# Fitting a helical minibinder to a CheW-like domain

A binder for this CheW-like domain-containing protein, from an unclassified Alkalinema, faces a mixed chemical problem. The site combines strands rich in leucine with loops carrying proline, asparagine and serine. Covering its greasy side chains also risks stripping water from nearby polar groups, which then need new hydrogen-bond partners.

Target sequence: MNRSSLLTASITRTPITLDVGYLRVTLPHQIQAVLPMSSVQEVIAHPIHHITAIPNMPVSVLGLMNRRSQLLWLVDLANLLGIGGLELNSQTQSIVILKHNSLLVGCAVSAVEGMVQLTPDEFQAVPNHVPSSLLPYLRGCVVREENLLLILNPNAILQSPVLQL

The starting binder, 82 residues long: DEEEEEREKAKEQIKAIMRVLGEIKEEIEEDDDDEDDEEKYREFIKQIKLVFSFMTKYFKKHGGNGSYVARVLLRVLEKFLQ

Predicted complex (target, then binder):
Amino acid sequence: MNRSSLLTASITRTPITLDVGYLRVTLPHQIQAVLPMSSVQEVIAHPIHHITAIPNMPVSVLGLMNRRSQLLWLVDLANLLGIGGLELNSQTQSIVILKHNSLLVGCAVSAVEGMVQLTPDEFQAVPNHVPSSLLPYLRGCVVREENLLLILNPNAILQSPVLQL
Amino acid sequence: DEEEEEREKAKEQIKAIMRVLGEIKEEIEEDDDDEDDEEKYREFIKQIKLVFSFMTKYFKKHGGNGSYVARVLLRVLEKFLQ
Repeated sequence: MNRSSLLTASITRTPITLDVGYLRVTLPHQIQAVLPMSSVQEVIAHPIHHITAIPNMPVSVLGLMNRRSQLLWLVDLANLLGIGGLELNSQTQSIVILKHNSLLVGCAVSAVEGMVQLTPDEFQAVPNHVPSSLLPYLRGCVVREENLLLILNPNAILQSPVLQL
Repeated sequence: DEEEEEREKAKEQIKAIMRVLGEIKEEIEEDDDDEDDEEKYREFIKQIKLVFSFMTKYFKKHGGNGSYVARVLLRVLEKFLQ
């Protein structure tokens, strides 16, 4: 272990408070969900016409895009989660770019609502009325201001069998 | 017949992928800033590997020309490194 790593860990003072910041998003059917900010590289609005569709791909895969000279897969998150696809009504699309290890995947969502702070002791078991297709992708849920927020698991999303078909 | 139809579908996929890869490669080369060209290519290669892995798994399941598409993408990647 080098000394540089030890000093960095000491300076950050937050190695165990990893996921207190969450990005709140809206999915179809007014479903509210959150993603840990530690997995979010960037949030963008991107023109739909600049997405290059790849023929004969799963319907969840919207295509490829060039983001600042970087190749990025674009995925319809709601479709991947099994709750139906996005309605692409506008010229631009809200995209949450997830990072896991060195991989970047753009997730299209209905809207990005902002940030919320959550702690793991606020997490509750998922209610029975939540669509069962979501369960493999959830860490839990939390109720905030009478809204049910579904806590998404980025690793489960990136390892989804839908993407590995 | 069916094998020929799958090859035509694979050609369409390759064309779409090559268009995007070509745009990115040209943008990297037009940026004459000498700093970190190797790092830009490394990130580019990582994203190509994601596409490559996804398509390879998809075509293994469907039997068609998945190996062909995967081999073409790998050769394109190798040429970008030269």

Nothing here rests on a binding measurement: every structure and outcome was computed. In each trial, a script made one or more swaps in the template, meaning the best design so far. Swapped residues always belong to the binder, which met the target through helices 1 and 2.

## Trial 1: L21A+E23Y+I24L

On helix 1, L21 grazed target L71, E23 grazed target N66, and I24 rested against target N66, S69 and L71. The variant underperformed in silico. It could not be placed reliably, and the loss could not be assigned to any one swap.

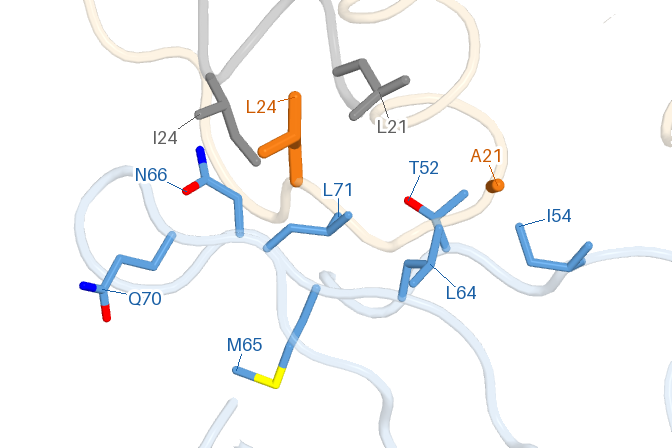
I24L and L21A overlaid on the template's pose, with old side chains gray, new ones orange, and target T52, I54, L64, M65, N66, Q70 and L71 blue. These views use one predicted model apiece and draw its polar contacts as dashes; a bond that most other predictions lack is treated as absent in the text.

## Trial 2: Q13P+L21D

Q13 lay against target I54 and P55, hydrogen-bonding to the latter's backbone, while L21 skimmed target L71. Predicted affinity fell, and no dependable pose emerged. Proline may have disturbed helix 1, or aspartate may have been costly beside a leucine.

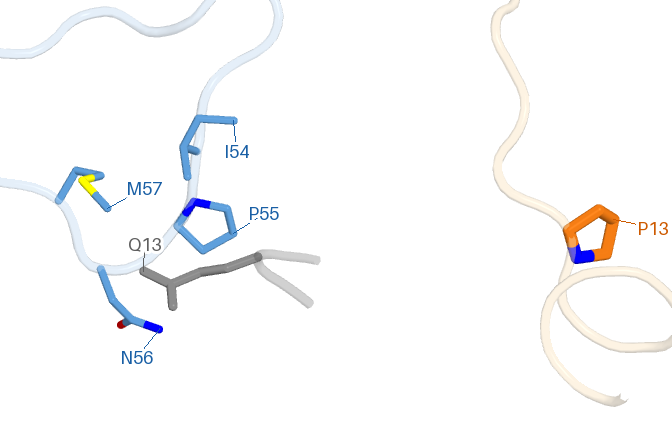
Q13P overlaid on the template's pose, beside target I54, P55, N56 and M57.

## Trial 3: K9I

K9, early in helix 1, leaned on target N56. The modelled interface improved, making this the new template. Isoleucine kept that contact, and binder V20 gained one with target M65. A compact, uncharged side chain probably costs less to bury against this loop than a flexible lysine.

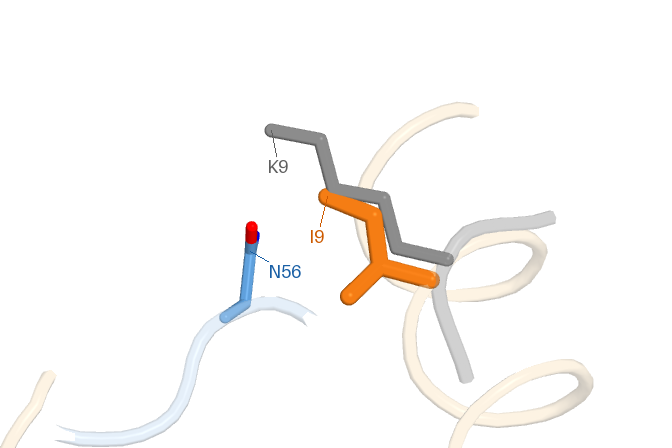
K9I beside target N56.

## Trial 4: L50H

On helix 2, L50 touched target S102 and L103. Predicted affinity held about level, so the swap was not kept. Histidine retained only L103. Binder V51 and M55 gained contacts while V20 and I24 lost some, perhaps an even trade.

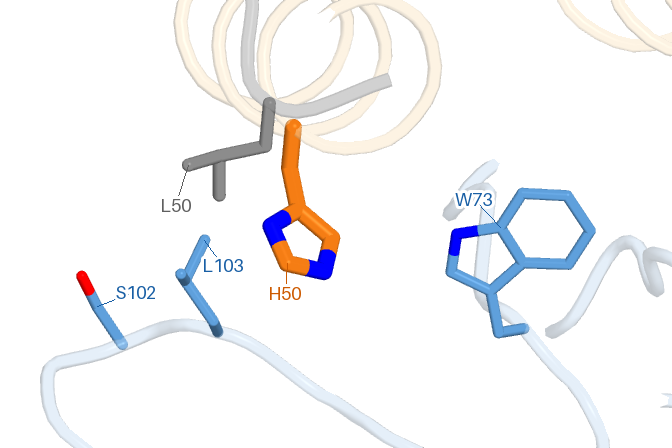
L50H with target W73, S102 and L103.

## Trial 5: V20W+I28S

V20 nestled among target T52, M65, N66 and L71, while I28, farther along helix 1, just reached target S69. The pair was predicted to weaken binding sharply and gave no trustworthy pose. Tryptophan was plausibly too large for the valine's space, though I28S may have contributed.

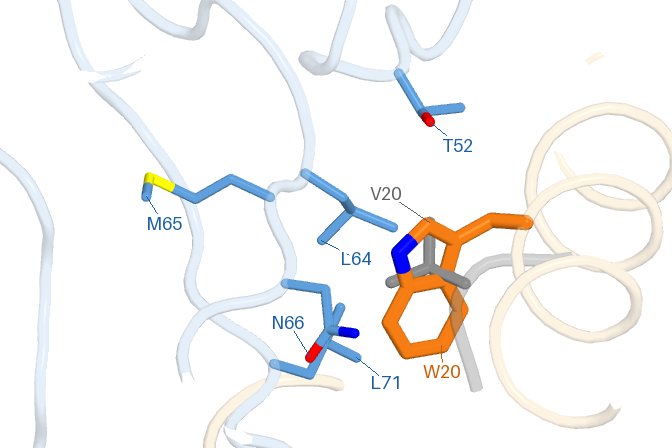
V20W among target T52, L64, M65, N66 and L71.

## Trial 6: Y58Q

Y58 on helix 2 met target P58 and hydrogen-bonded to the backbone of target N56. In silico the swap made little difference, and tyrosine stayed. Glutamine kept the proline contact but lost the bond, suggesting that the bond was dispensable or offset by new packing along helix 2.

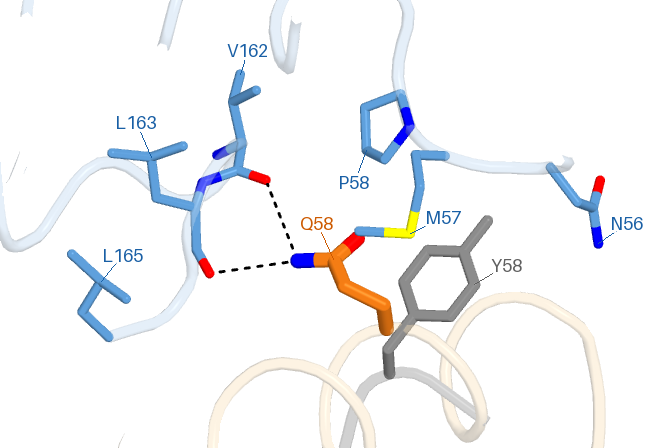
Y58Q with target N56, M57, P58, V162, L163 and L165.

## Trial 7: V20P+K61N

V20 sat against target T52, M65, N66 and L71, whereas K61 on helix 2 had no lasting partner. Predicted affinity dropped steeply, leaving the binder's position uncertain. Proline is the likelier cause, since it breaks a helix's backbone hydrogen bonding, but it was not tested alone.

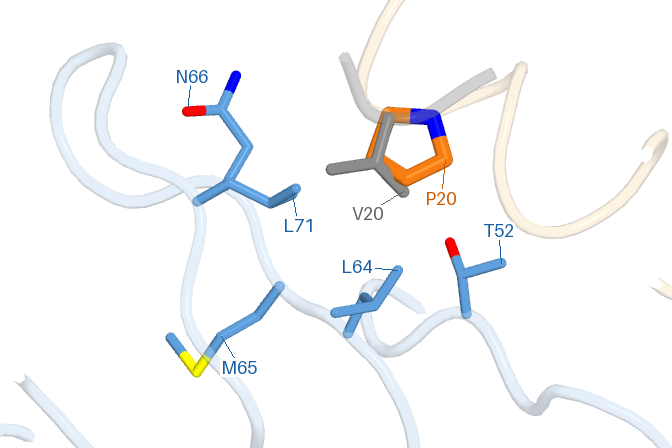
V20P among target T52, L64, M65, N66 and L71.

## Trial 8: Q13S+I24L+E27A

Q13 touched target I54 and P55, and I24 covered target N66, S69, Q70 and L71. E27 hydrogen-bonded to target N66 and S69. This variant underperformed badly in silico and had no reliable placement. Alanine cannot make glutamate's side-chain bonds, which is one possible explanation among three simultaneous changes to helix 1.

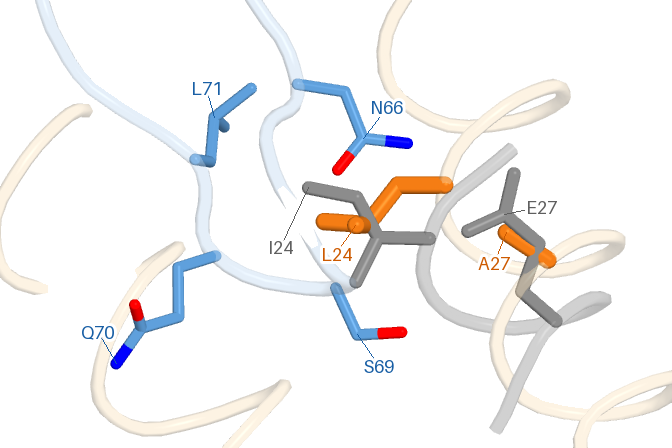
I24L and E27A with target N66, S69, Q70 and L71.

## Trial 9: E6Y+A16G+H62Q

Neither E6 on helix 1 nor H62 on helix 2 had a consistent partner, and A16 only brushed target T52 and A53. Predicted affinity rose, and all three swaps entered the template. Y6 grazed target N56, G16 grazed target T52, and Q62 remained free, which explains little. The benefit may have been indirect: binder V51 now reached target L64 and L71, and binder Q47 packed against target S102.

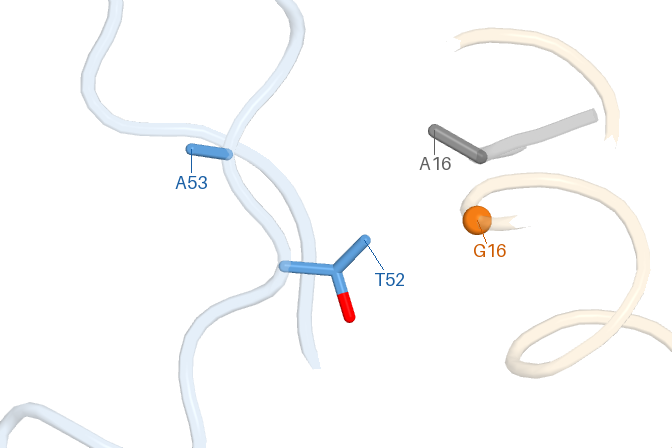
A16G beside target T52 and A53.

## Trial 10: Q47H

Q47 on helix 2 lay against target L71 and S102 and hydrogen-bonded to both backbones. The modelled interface deteriorated severely, with no credible pose left to inspect. A rigid ring probably could not fit where the flexible glutamine had reached the target's backbone.

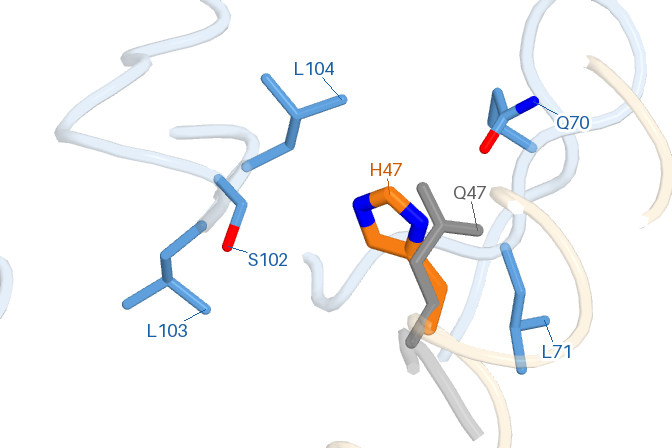
Q47H with target Q70, L71, S102, L103 and L104.

## Trial 11: L21F+I24L

Both L21 and I24 contacted target L71, and I24 also met target N66 and S69. Together, the swaps were predicted to weaken binding. F21 still touched L71, while L24 kept S69 and L71 but lost N66. Isoleucine's branching may suit this spot better, although the bulkier phenylalanine could also have shifted the helix.

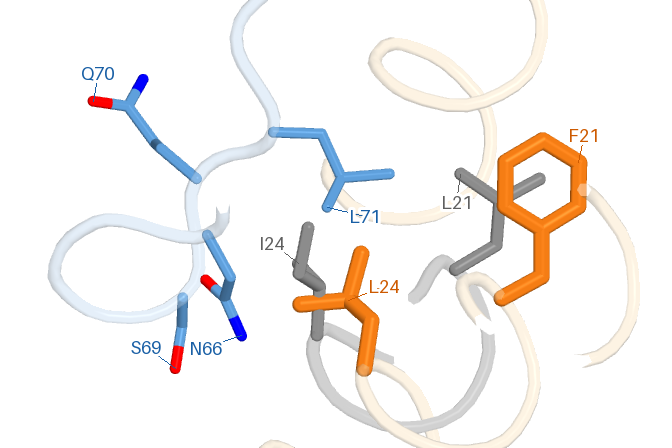
I24L and L21F with target N66, S69, Q70 and L71.

## Trial 12: L50H

L50 still touched target S102 and L103, as in trial 4. This time the variant outperformed the template in silico and replaced it. Histidine contacted target L103 and L165, and binder V20 regained target L71. The swaps from trial 9 had perhaps changed how the binder sat, allowing a previously neutral swap to help.

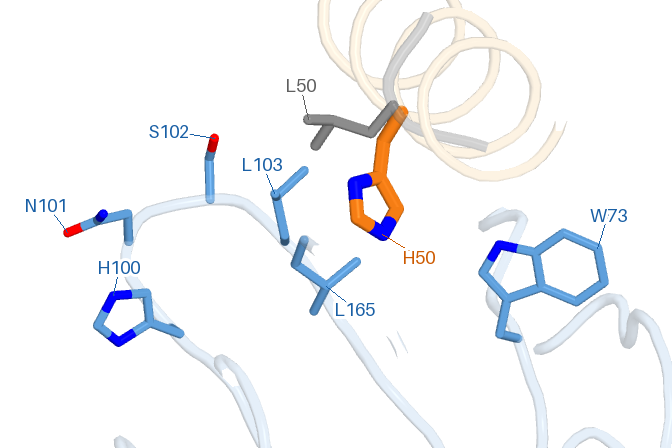
L50H with target W73, H100, N101, S102, L103 and L165.

## Trial 13: E12D+E43K+Q47L

E12 on helix 1 lightly touched target P55, as E43 on helix 2 did target S102. Q47 met target Q70 and L71, bonding to the L71 backbone. Predicted affinity plunged, and the pose became uncertain. Leucine's side chain cannot supply that hydrogen bond, a plausible cause that was not isolated.

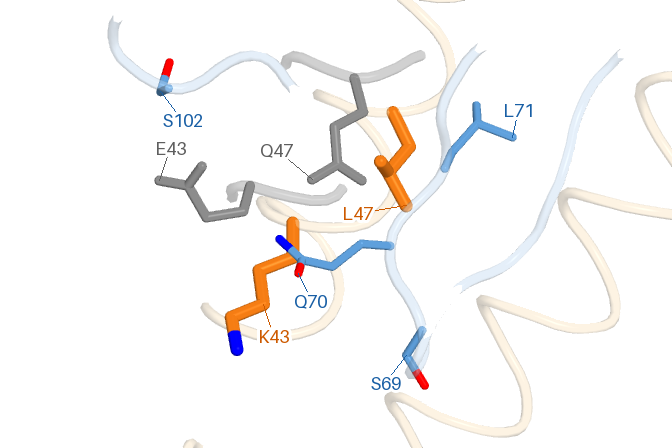
Q47L and E43K overlaid on the template's pose, with target S69, Q70, L71 and S102.

## Trial 14: Q13A+Q47S

Q13 contacted target I54 and P55, and Q47 target Q70 and L71, with hydrogen bonds to the P55 and L71 backbones respectively. The pair was predicted to strengthen binding and was carried forward. S47 preserved both contacts and its bond, whereas A13 kept only packing against P55. Binder I9 and E12 now also pressed on that proline, and binder I17 reached target I54. Shorter side chains may have let the helices settle closer, though neither swap can be credited alone.

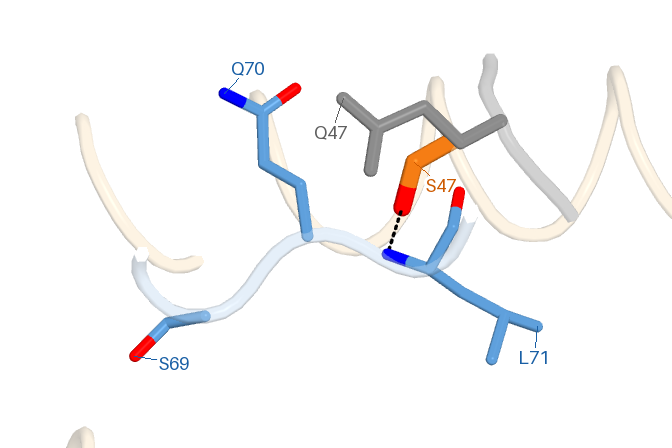
Q47S beside target S69, Q70 and L71.

## Trial 15: E27R+Q62L

E27 hydrogen-bonded to target N66 and S69, and Q62 had by now formed a bond with target N56. The modelled interface deteriorated greatly. Neither replacement held a stable contact, so losing polar anchors at both ends of the site probably caused the decline.

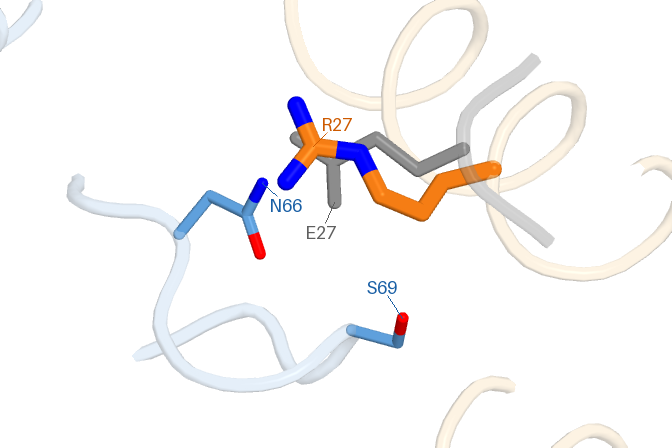
E27R with target N66 and S69.

## Trial 16: L21I+K46E

L21 made only glancing contact with target L71, and K46 on helix 2 had no regular partner. Predicted affinity was essentially unchanged, and the template stood. The new residues were just as peripheral, which may explain the tolerance even of a charge reversal.

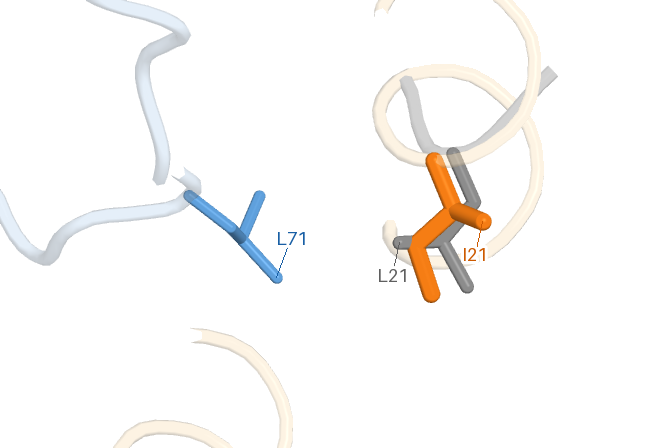
L21I beside target L71.

## Trial 17: Y6E+I28T+V51M

Y6 skimmed target N56, and I28 rested on target S69. V51 sat among target L64, L71, L72 and W73, its backbone hydrogen-bonding to the tryptophan. The variant underperformed by a wide margin in silico, with no convincing pose. Methionine may have overfilled the valine's niche, but the other swaps could share the blame.

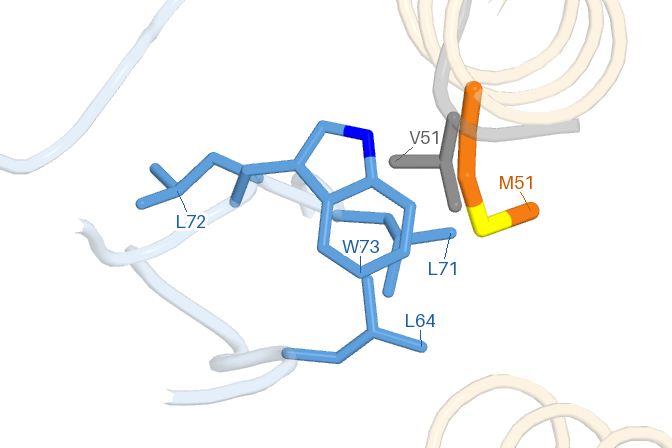
V51M among target L64, L71, L72 and W73.

## Trial 18: E12P

E12 lay against target P55. Predicted affinity fell. P12 made no persistent contact, binder I9 lost target N56, and binder V20 traded target T52 for N66. Proline likely distorted helix 1, spreading the effect beyond its own position.

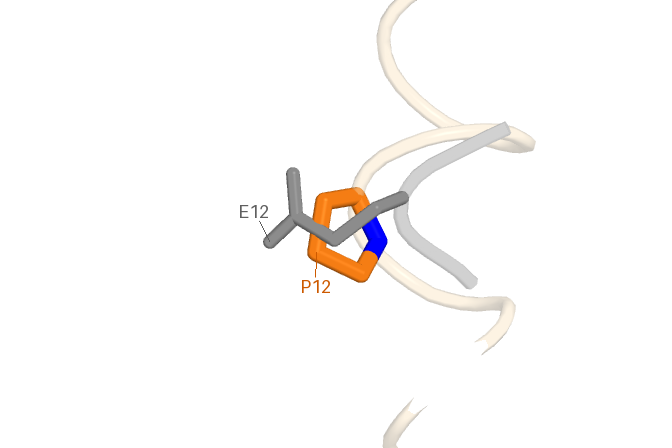
E12P with the earlier binder overlaid on the new pose and no target residue near enough to draw.

## What this target wants

The best design came from trial 14. It carried E6Y+K9I+Q13A+A16G+Q47S+L50H+H62Q and far outperformed the start in silico, with a confidently modelled interface.

Final sequence: DEEEEYREIAKEAIKGIMRVLGEIKEEIEEDDDDEDDEEKYREFIKSIKHVFSFMTKYFKKQGGNGSYVARVLLRVLEKFLQ

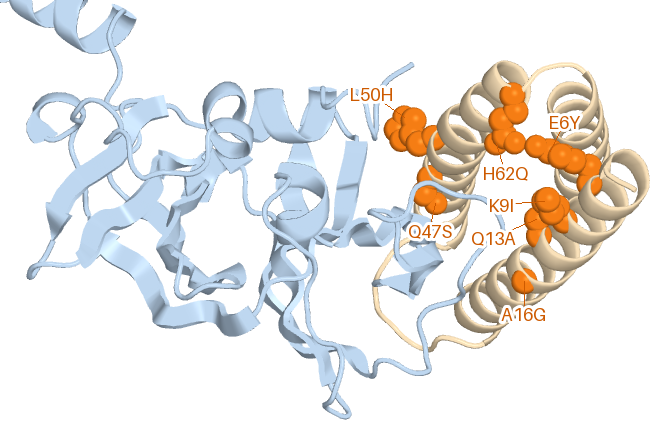
The final complex, with the target pale blue, the binder pale orange and side chains that differ from the start as orange spheres.

The predictions favor a hydrophobic center of compact, branched side chains: binder V20, I24 and V51 around target L71. Binder F54 and M55 extend it over target M57 and W73, though neither was varied. Along the target's I54 to N56 loop, the favored combination is isoleucine at binder positions 9 and 17 with small residues at 13 and 16.

Around that center, the models favor hydrogen-bonding side chains: binder E27 for target N66 and S69, a small polar S47 for the target L71 backbone, and Q62 for target N56. Binder H50, beside target L103, helped only after other swaps were in place.

The predictions argue most directly against histidine at binder position 47 and proline in helix 1. With less certainty, because these swaps came in groups, they also discourage extra bulk at 20 or 51, leucine at 24 or 47, and giving up the glutamate at 27.